Nanobody design against LYR motif-containing protein 9

The target was LYR motif-containing protein 9 from Echeneis naucrates, possibly a single domain of it.

Target sequence: MSPLAGAQLIHTPVQLYRYLLRCCKLLPTPAMQHHYRHAIRQGYRSHSDEDDPERIQMIIQRAITDADWILDKVRMTSI

Starting nanobody (VHH), numbered sequentially along the chain: QVQLVESGGGLVQAGGSLRLSCAASGFDLSLYRVYWYRQAPGKEREWVAAIGSFLSVTEYADSVKGRFTISRDNAKNTVYLQMNSLKPEDTAVYYCYVDSDDGYWGQGTQVTVSA

Backbone model:
């Protein structure tokens, strides 16, 4: 389940970046937010040479599912 | 042709170590979250560890935390599970699972830990 409305409207790396930052604000502590921002930077760095449009779309969709997975885990722990 | 092949299982004494590998062919493993599961005889398959794709965050079941380490080598299209301080209750068939649209399981590799 996507953590935020509008996840299905994300089609570009810039849109993904903004979405991941919105997801980051949902994390309960500054330490977790800092760790998540680092993970975002590493993901962009490791895919920086990608130029195939189909692969870029796959990467975007996988990044959205990673964010959802992280937020679901935090919600289960934070109850 | 899409395949996941686990390897590295075997017989080891308690306190020992094994490293499991999950090698993918026919697709790019770096795009997917990868899980390790295990199944002991007469029990349901249980989750052990996971590693994210774009966001490379690792997670572990409480029963293996501190003893097992999941890692990824995208150049080799492979995910590893380093298992240290093994216990007889770790005895199981270990499976990797790729969280893709179709979902793929490997064939499994047997780990047996003797007392």
């Amino acid at each position: 389940m996507s953590p935020l409305a509008g996840a299905q409207l994300i089609h570009t790396p810039v849109q993904l970046y903004r979405y991941l930052l919105r997801c980051c604000k949902l994390l309960p502590t500054p330490a977790m937010q800092h760790h998540y921002r680092h993970a975002i930077r590493q993901g962009y760095r490791s895919h920086s040479d990608e130029d195939d449009p189909e692969r870029i779309q796959m990467i975007i969709q996988r990044a959205i599912t990673d964010a959802d997975w992280i937020l679901d885990k935090v919600r289960m722990t934070s109850i | 042709q899409v395949q996941l092949v686990e390897s590295g299982g075997g017989l080891v004494q308690a306190g020992g170590s094994l490293r499991l590998s999950c090698a993918a062919s026919g697709f790019d493993l770096s795009l997917y979250r990868v899980y390790w599961y295990r199944q002991a005889p007469g029990k349901e398959r249980e989750w052990v560890a996971a590693i994210g794709s774009f966001l490379s965050v690792t997670e572990y079941a409480d029963s293996v935390k501190g003893r097992f380490t999941i890692s990824r080598d995208n150049a080799k299209n492979t995910v590893y599970l380093q298992m240290n301080s093994l216990k007889p209750e770790d005895t199981a068939v270990y499976y990797c699972y790729v969280d893709s649209d179709d979902g793929y399981w490997g064939q499994g590799t047997q780990v047996t830990v003797s007392a």

All structures and outcomes here were computed with a structural model and, though plausible, have not been checked by experiment.

The first candidate had tyrosine in place of Glu59, in the nanobody's CDR2, and it came out ahead of the starting design in the prediction. Glutamate had rested against Trp69 and Lys73 of the target. Tyrosine kept both and also reached Ile70, so an aromatic ring probably suited this largely nonpolar stretch of helix better than a carboxylate did. This candidate became the template, the design on which further mutations were made.

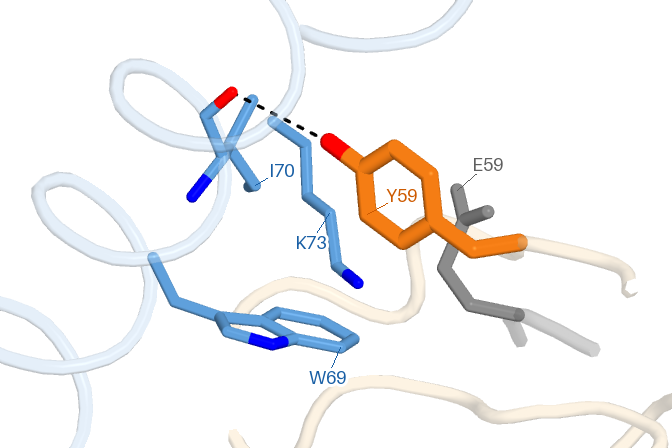
Tyrosine in place of Glu59 beside target Trp69, Ile70 and Lys73, with the old side chain in gray, the new one in orange and the target's residues in blue. Throughout, dashed lines are the polar contacts of just the one model drawn; a bond that most other predictions lack is treated as absent in the text.

Proline in place of Arg33, in CDR1, was predicted to be very harmful. Arginine had formed a salt bridge with the target's Asp66 and lain against its Trp69, whereas with proline the model could not place the nanobody reliably. Proline lacks the charge and the reach for that role, and it may also have strained the backbone.

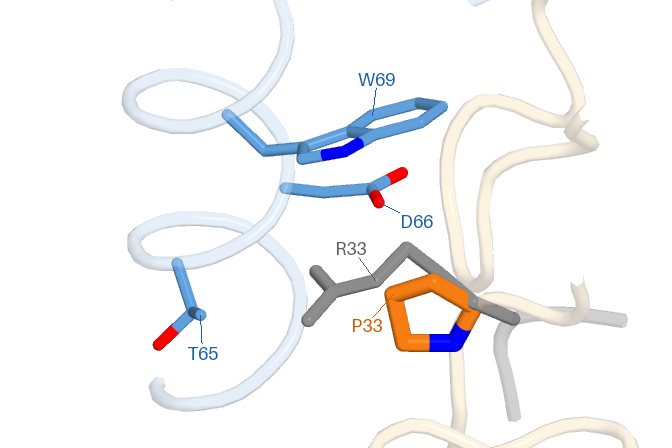
Proline in place of Arg33, with target Thr65, Asp66 and Trp69.

The next candidate combined three CDR2 mutations: valine in place of Ala50, arginine in place of Gly52 and glutamate in place of Ser56. Predicted affinity fell steeply, and no dependable binding arrangement emerged. In the template, Ala50 had touched the target's Trp69, Gly52 had grazed its Asp66 and Trp69, and Ser56 had only brushed its Ala39. Crowding or poorly placed charge could have been responsible, but the effect could not be assigned to any one mutation.

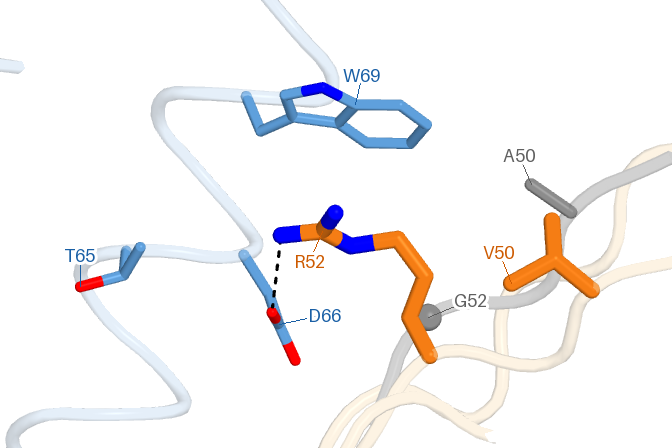
Arginine in place of Gly52 and valine in place of Ala50, with target Thr65, Asp66 and Trp69.

Tryptophan in place of Tyr32 (CDR1), valine in place of Gly52 (CDR2) and arginine in place of Asp102 (CDR3) together gave a candidate that was superior by the score. Tryptophan lay against the target's Arg62, as tyrosine had. Valine fitted against the target's Asp66, Trp69 and Ile70, apparently filling space that glycine had left empty. Nanobody position 102 had no lasting contact with the target before or after.

Elsewhere, the nanobody's Tyr35 met target Trp69, while its Val57 touched target Tyr36 and its Tyr59 hydrogen-bonded to that same residue. Nanobody Leu55 lost contact with Tyr36, and the backbone hydrogen bonds from nanobody Leu31 and Phe54 to target Arg62 and Asp66, respectively, disappeared. This comparison could not divide the credit among the three mutations, and all were carried into the template.

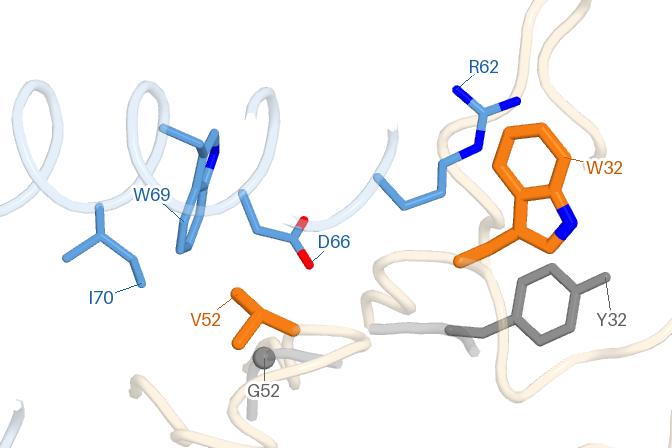
Valine in place of Gly52 and tryptophan in place of Tyr32, with target Arg62, Asp66, Trp69 and Ile70.

With isoleucine in place of Leu55, in CDR2, the design came out behind the template in the prediction. Isoleucine kept leucine's contacts with target Ala39 and Ile40 and added Tyr36 and Ile70, while the nanobody's Leu31 lost touch with target Met58. The contacts did not clearly explain the decline, although a side chain branched close to the backbone may have sat less comfortably in this loop.

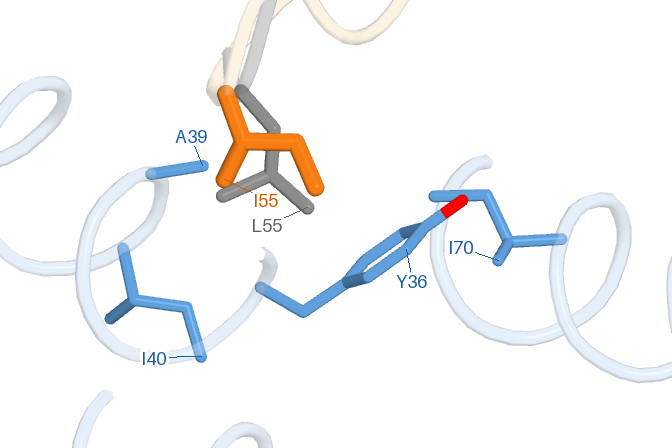
Isoleucine in place of Leu55, with target Tyr36, Ala39, Ile40 and Ile70.

Serine in place of Phe54, also in CDR2, was predicted to destabilize the complex severely. The phenyl ring had occupied a pocket among the target's helices, lined by Leu20, Gly43, Tyr44, His47, Ile59 and Ala63. With serine, the model found no convincing way to dock the nanobody, presumably because a small polar side chain left that pocket unfilled.

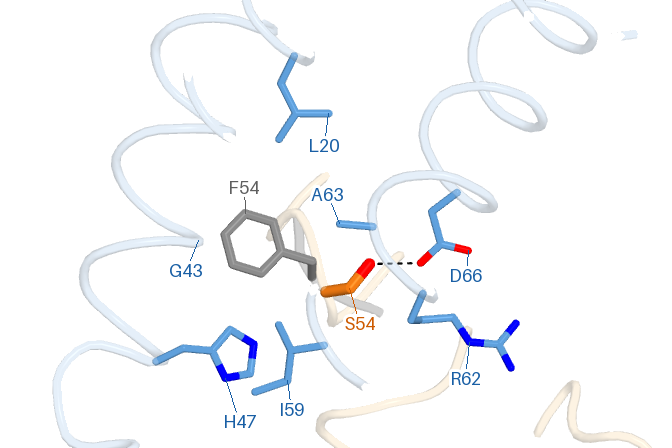
Serine in place of Phe54, with target Leu20, Gly43, His47, Ile59, Arg62, Ala63 and Asp66.

One residue earlier in the loop, methionine in place of Ser53 made the candidate far inferior by the score. Serine had hydrogen-bonded to the target's Asp66 through both its backbone and its side chain, and without it the position of the nanobody became uncertain. Methionine has no hydroxyl to offer the carboxylate, and its length probably crowded the site as well.

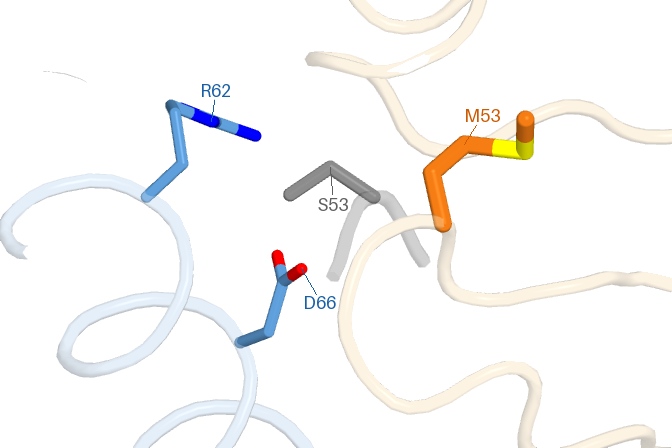
Methionine in place of Ser53, with target Arg62 and Asp66.

Predicted affinity fell with glutamine in place of Tyr59. Tyrosine had hydrogen-bonded to the target's Tyr36 and covered its Trp69, Ile70 and Lys73, but glutamine retained only Trp69. A new contact between nanobody Val57 and target Ile70 evidently did not make up the difference. As with the original glutamate, a flexible polar side chain seemed a poorer match for this surface.

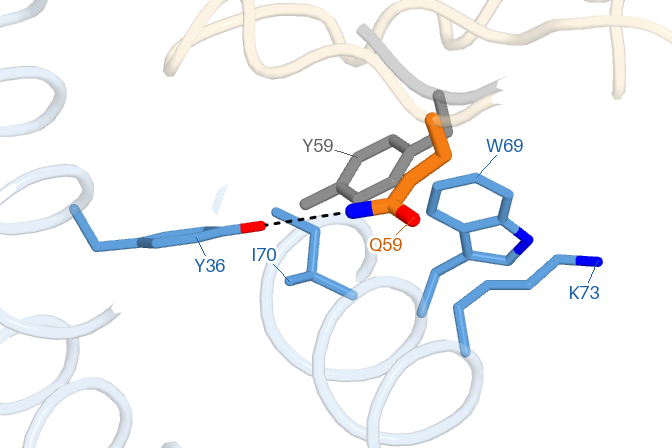
Glutamine in place of Tyr59, with target Tyr36, Trp69, Ile70 and Lys73.

A candidate with methionine in place of Leu31, in CDR1, came out far behind in the prediction. Both side chains touched the target's Met58, but the nearby salt bridge between nanobody Asp28 and target Arg55 was lost. Hydrogen bonds appeared from nanobody Arg33 to the backbone of target Thr65, and from the backbone of nanobody Phe54 to target Asp66. The broken salt bridge was a possible cause of the drop, if the longer methionine had shifted the loop.

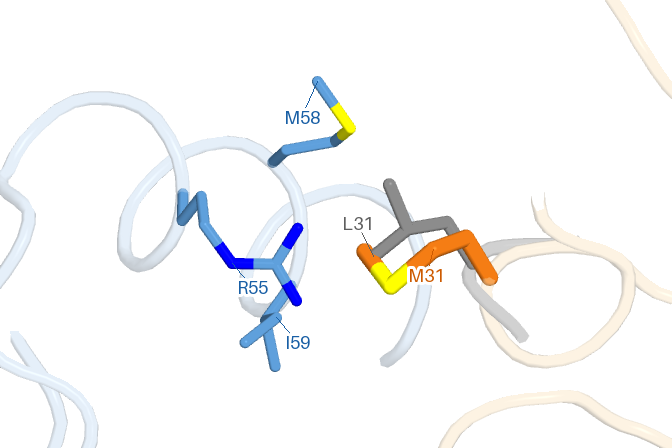
Methionine in place of Leu31, with target Arg55, Met58 and Ile59.

Glycine in place of Asp28, in the same loop, was predicted to be strongly harmful. The mutation removed the carboxylate that had paired with the target's Arg55, and the modelled complex was no longer trustworthy. This suggested that the salt bridge helped to anchor CDR1, though glycine's flexibility could also have loosened the loop.

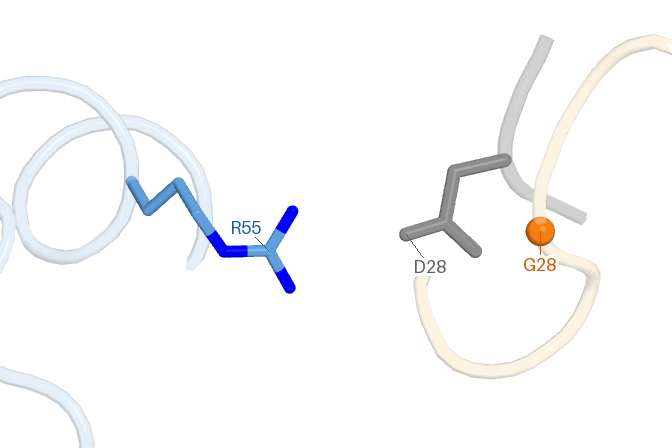
Glycine in place of Asp28, with target Arg55.

At the neighboring position, isoleucine in place of Leu29 was predicted to stabilize the complex. Neither side chain made steady contact with the target, so the contacts offered no explanation; an indirect effect on the shape of CDR1 was one possibility. Ile29 was kept in the template.

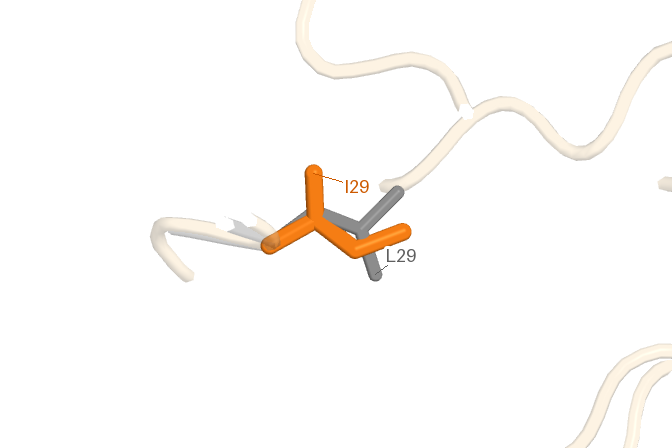
Isoleucine in place of Leu29, with no target residue near enough to be drawn.

Tryptophan in place of Tyr59 left the design far inferior by the score. In this template, tyrosine had hydrogen-bonded to target Tyr36 and touched Trp69 and Ile70. Tryptophan kept Trp69 but gave up the others, lying instead against the target's Lys73 and Val74. Being aromatic was apparently not enough: of the residues tried here, only tyrosine had reached Ile70.

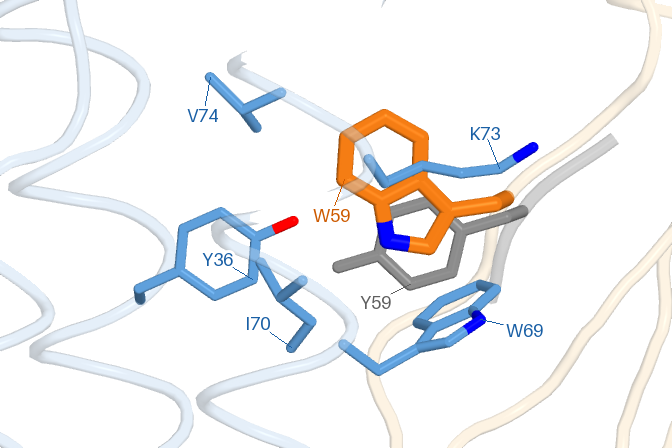
Tryptophan in place of Tyr59, with target Tyr36, Trp69, Ile70, Lys73 and Val74.

When glycine was put back in place of Val52, predicted affinity fell. Valine's fit against target Asp66, Trp69 and Ile70 gave way to glancing contact with the first two. The nanobody's Leu31, Trp47 and Val57 also lost their respective contacts with target Ile59, Lys73 and Tyr36. In exchange, nanobody Leu55 reached target Leu20, and hydrogen bonds formed from nanobody Arg33 to the backbone of target Thr65 and from the nanobody's Phe54 backbone to target Asp66. This lone reversal showed that valine contributed in its own right, probably by filling a gap.

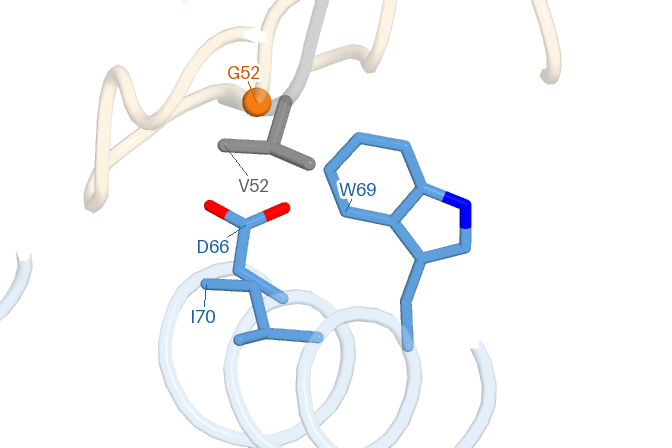
Glycine in place of Val52, with target Asp66, Trp69 and Ile70.

Leucine in place of Arg33 was predicted to destabilize the complex greatly, and the model did not settle on a binding position. Leucine might have supplied nonpolar contact with the target's Trp69, but it could not replace the salt bridge to Asp66. Since both leucine and proline had fared so poorly, arginine's charge and reach were the likely requirements.

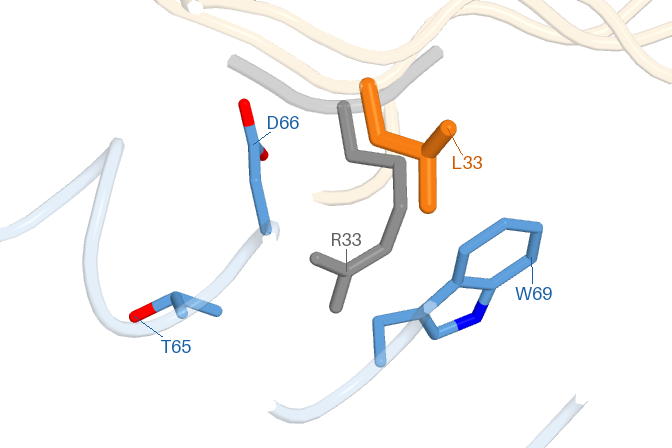
Leucine in place of Arg33, with target Thr65, Asp66 and Trp69.

Isoleucine in place of Val57, in CDR2, was predicted to be helpful. Valine had touched the target's Tyr36, and the longer isoleucine extended to His35 and Ala39 as well. The nanobody's Leu55 regained contact with target Tyr36, while its Tyr59 lost the hydrogen bond to that residue. Broader nonpolar coverage of this helix seemed to outweigh the lost bond, and Ile57 joined the template.

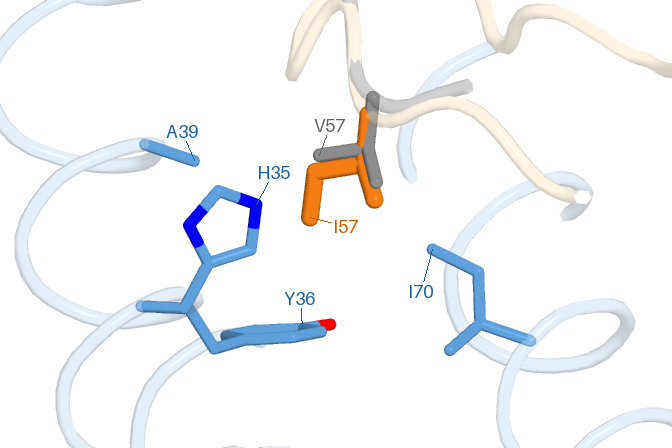
Isoleucine in place of Val57, with target His35, Tyr36, Ala39 and Ile70.

With leucine in place of Trp32, the candidate came out behind in the prediction. Both residues lay against the target's Arg62, so the partner had not changed. A flat, electron-rich ring can form a cation–π interaction with arginine, which leucine cannot, and this may have accounted for the difference.

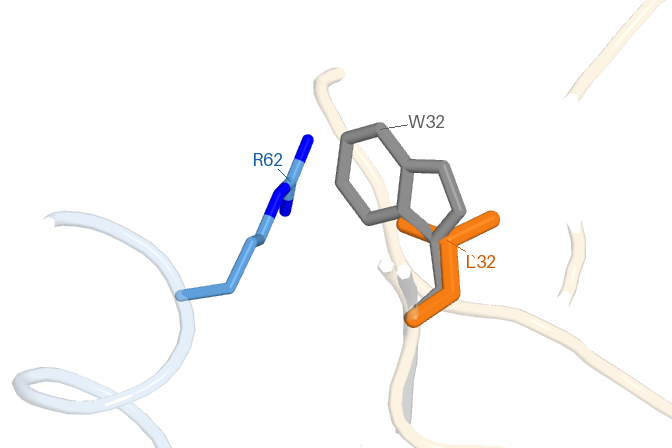
Leucine in place of Trp32, with target Arg62.

Glycine in place of Val52 was tried again, now on the template containing Ile57, and predicted affinity fell sharply. Once more, glycine only skimmed target Asp66 and Trp69 and missed Ile70. The nanobody's Tyr35, Trp47 and Tyr59 lost their respective contacts with target Trp69, Lys73 and Ile70. The backbones of nanobody Phe54 and Leu55 gained hydrogen bonds to target Asp66, and Leu55 reached target Leu20, but these did not compensate. Valine appeared to help seat the surrounding side chains against the target's helix.

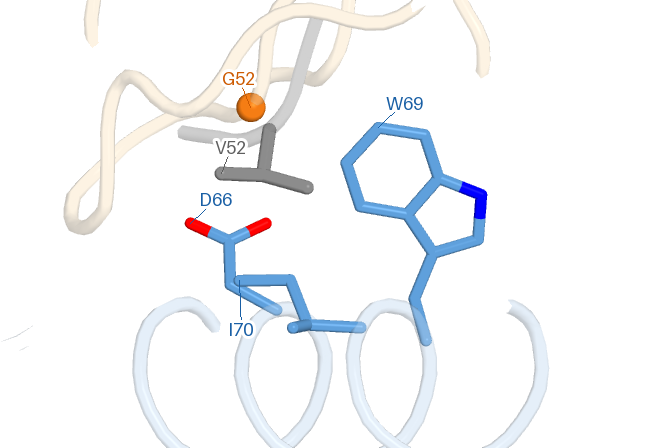
Glycine in place of Val52 in the Ile57 template, with target Asp66, Trp69 and Ile70.

Isoleucine in place of Phe54 put the candidate far behind in the prediction. As with serine, no reliable complex was obtained once the ring had left the pocket between the target's Leu20, Gly43, Tyr44, His47, Ile59 and Ala63. A nonpolar side chain alone did not suffice, which suggested that the pocket needed phenylalanine's size and flat shape.

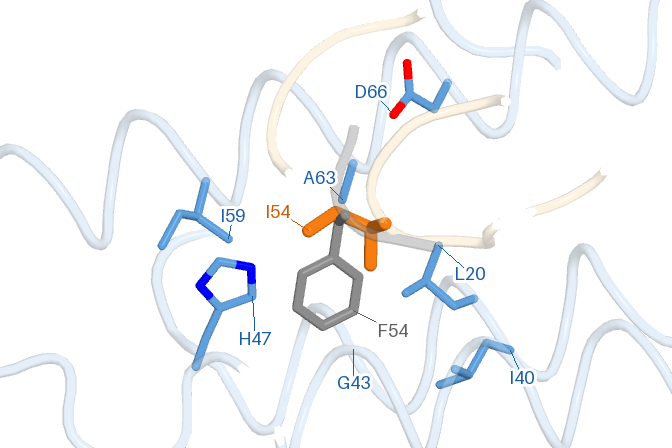
Isoleucine in place of Phe54, with target Leu20, Ile40, Gly43, His47, Ile59, Ala63 and Asp66.

The best design overall was the template carrying the mutations to Ile29, Trp32, Val52, Ile57, Tyr59 and Arg102. It was far superior to the starting nanobody by the score, and its interface was modelled with confidence.

Final sequence: QVQLVESGGGLVQAGGSLRLSCAASGFDISLWRVYWYRQAPGKEREWVAAIVSFLSITYYADSVKGRFTISRDNAKNTVYLQMNSLKPEDTAVYYCYVDSDRGYWGQGTQVTVSA

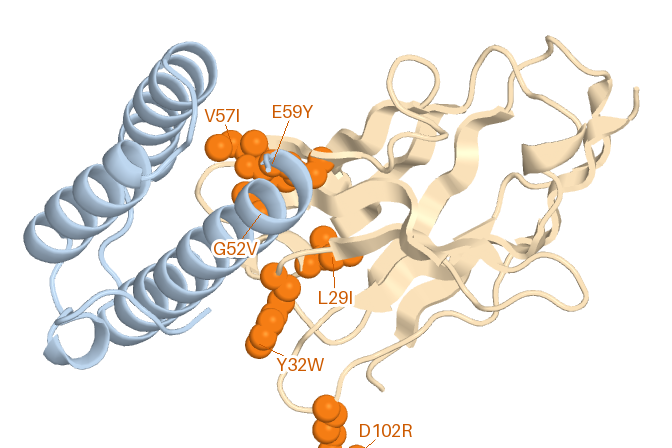
The whole final complex, with the target in pale blue, the nanobody in pale orange and the side chains that differ from the start as orange spheres.

Overall, the predictions favored a binder that gripped the target's helices mainly through CDR1 and CDR2. They favored phenylalanine at nanobody position 54 to fill the pocket around target Leu20, Gly43 and Ile59, along with well-matched polar partners: nanobody Arg33 and Ser53 for target Asp66, and nanobody Asp28 for target Arg55. Around these anchors, the preferred nanobody side chains were valine at 52 and tyrosine at 59 against target Trp69 and Ile70, leucine at 55 and isoleucine at 57 against target Tyr36 and Ala39, and an aromatic ring at 32 against target Arg62. Leucine was preferred at 31, and isoleucine at 29 helped without touching the target, while the value of Arg102 was never tested alone.

The predictions argued against removing the partners of the target's Asp66 and Arg55, putting a smaller side chain in its pocket, or leaving a gap at nanobody position 52. They also disfavored substitutions that looked conservative but seemed to alter the fit, namely methionine at nanobody position 31, isoleucine at 55 and tryptophan at 59.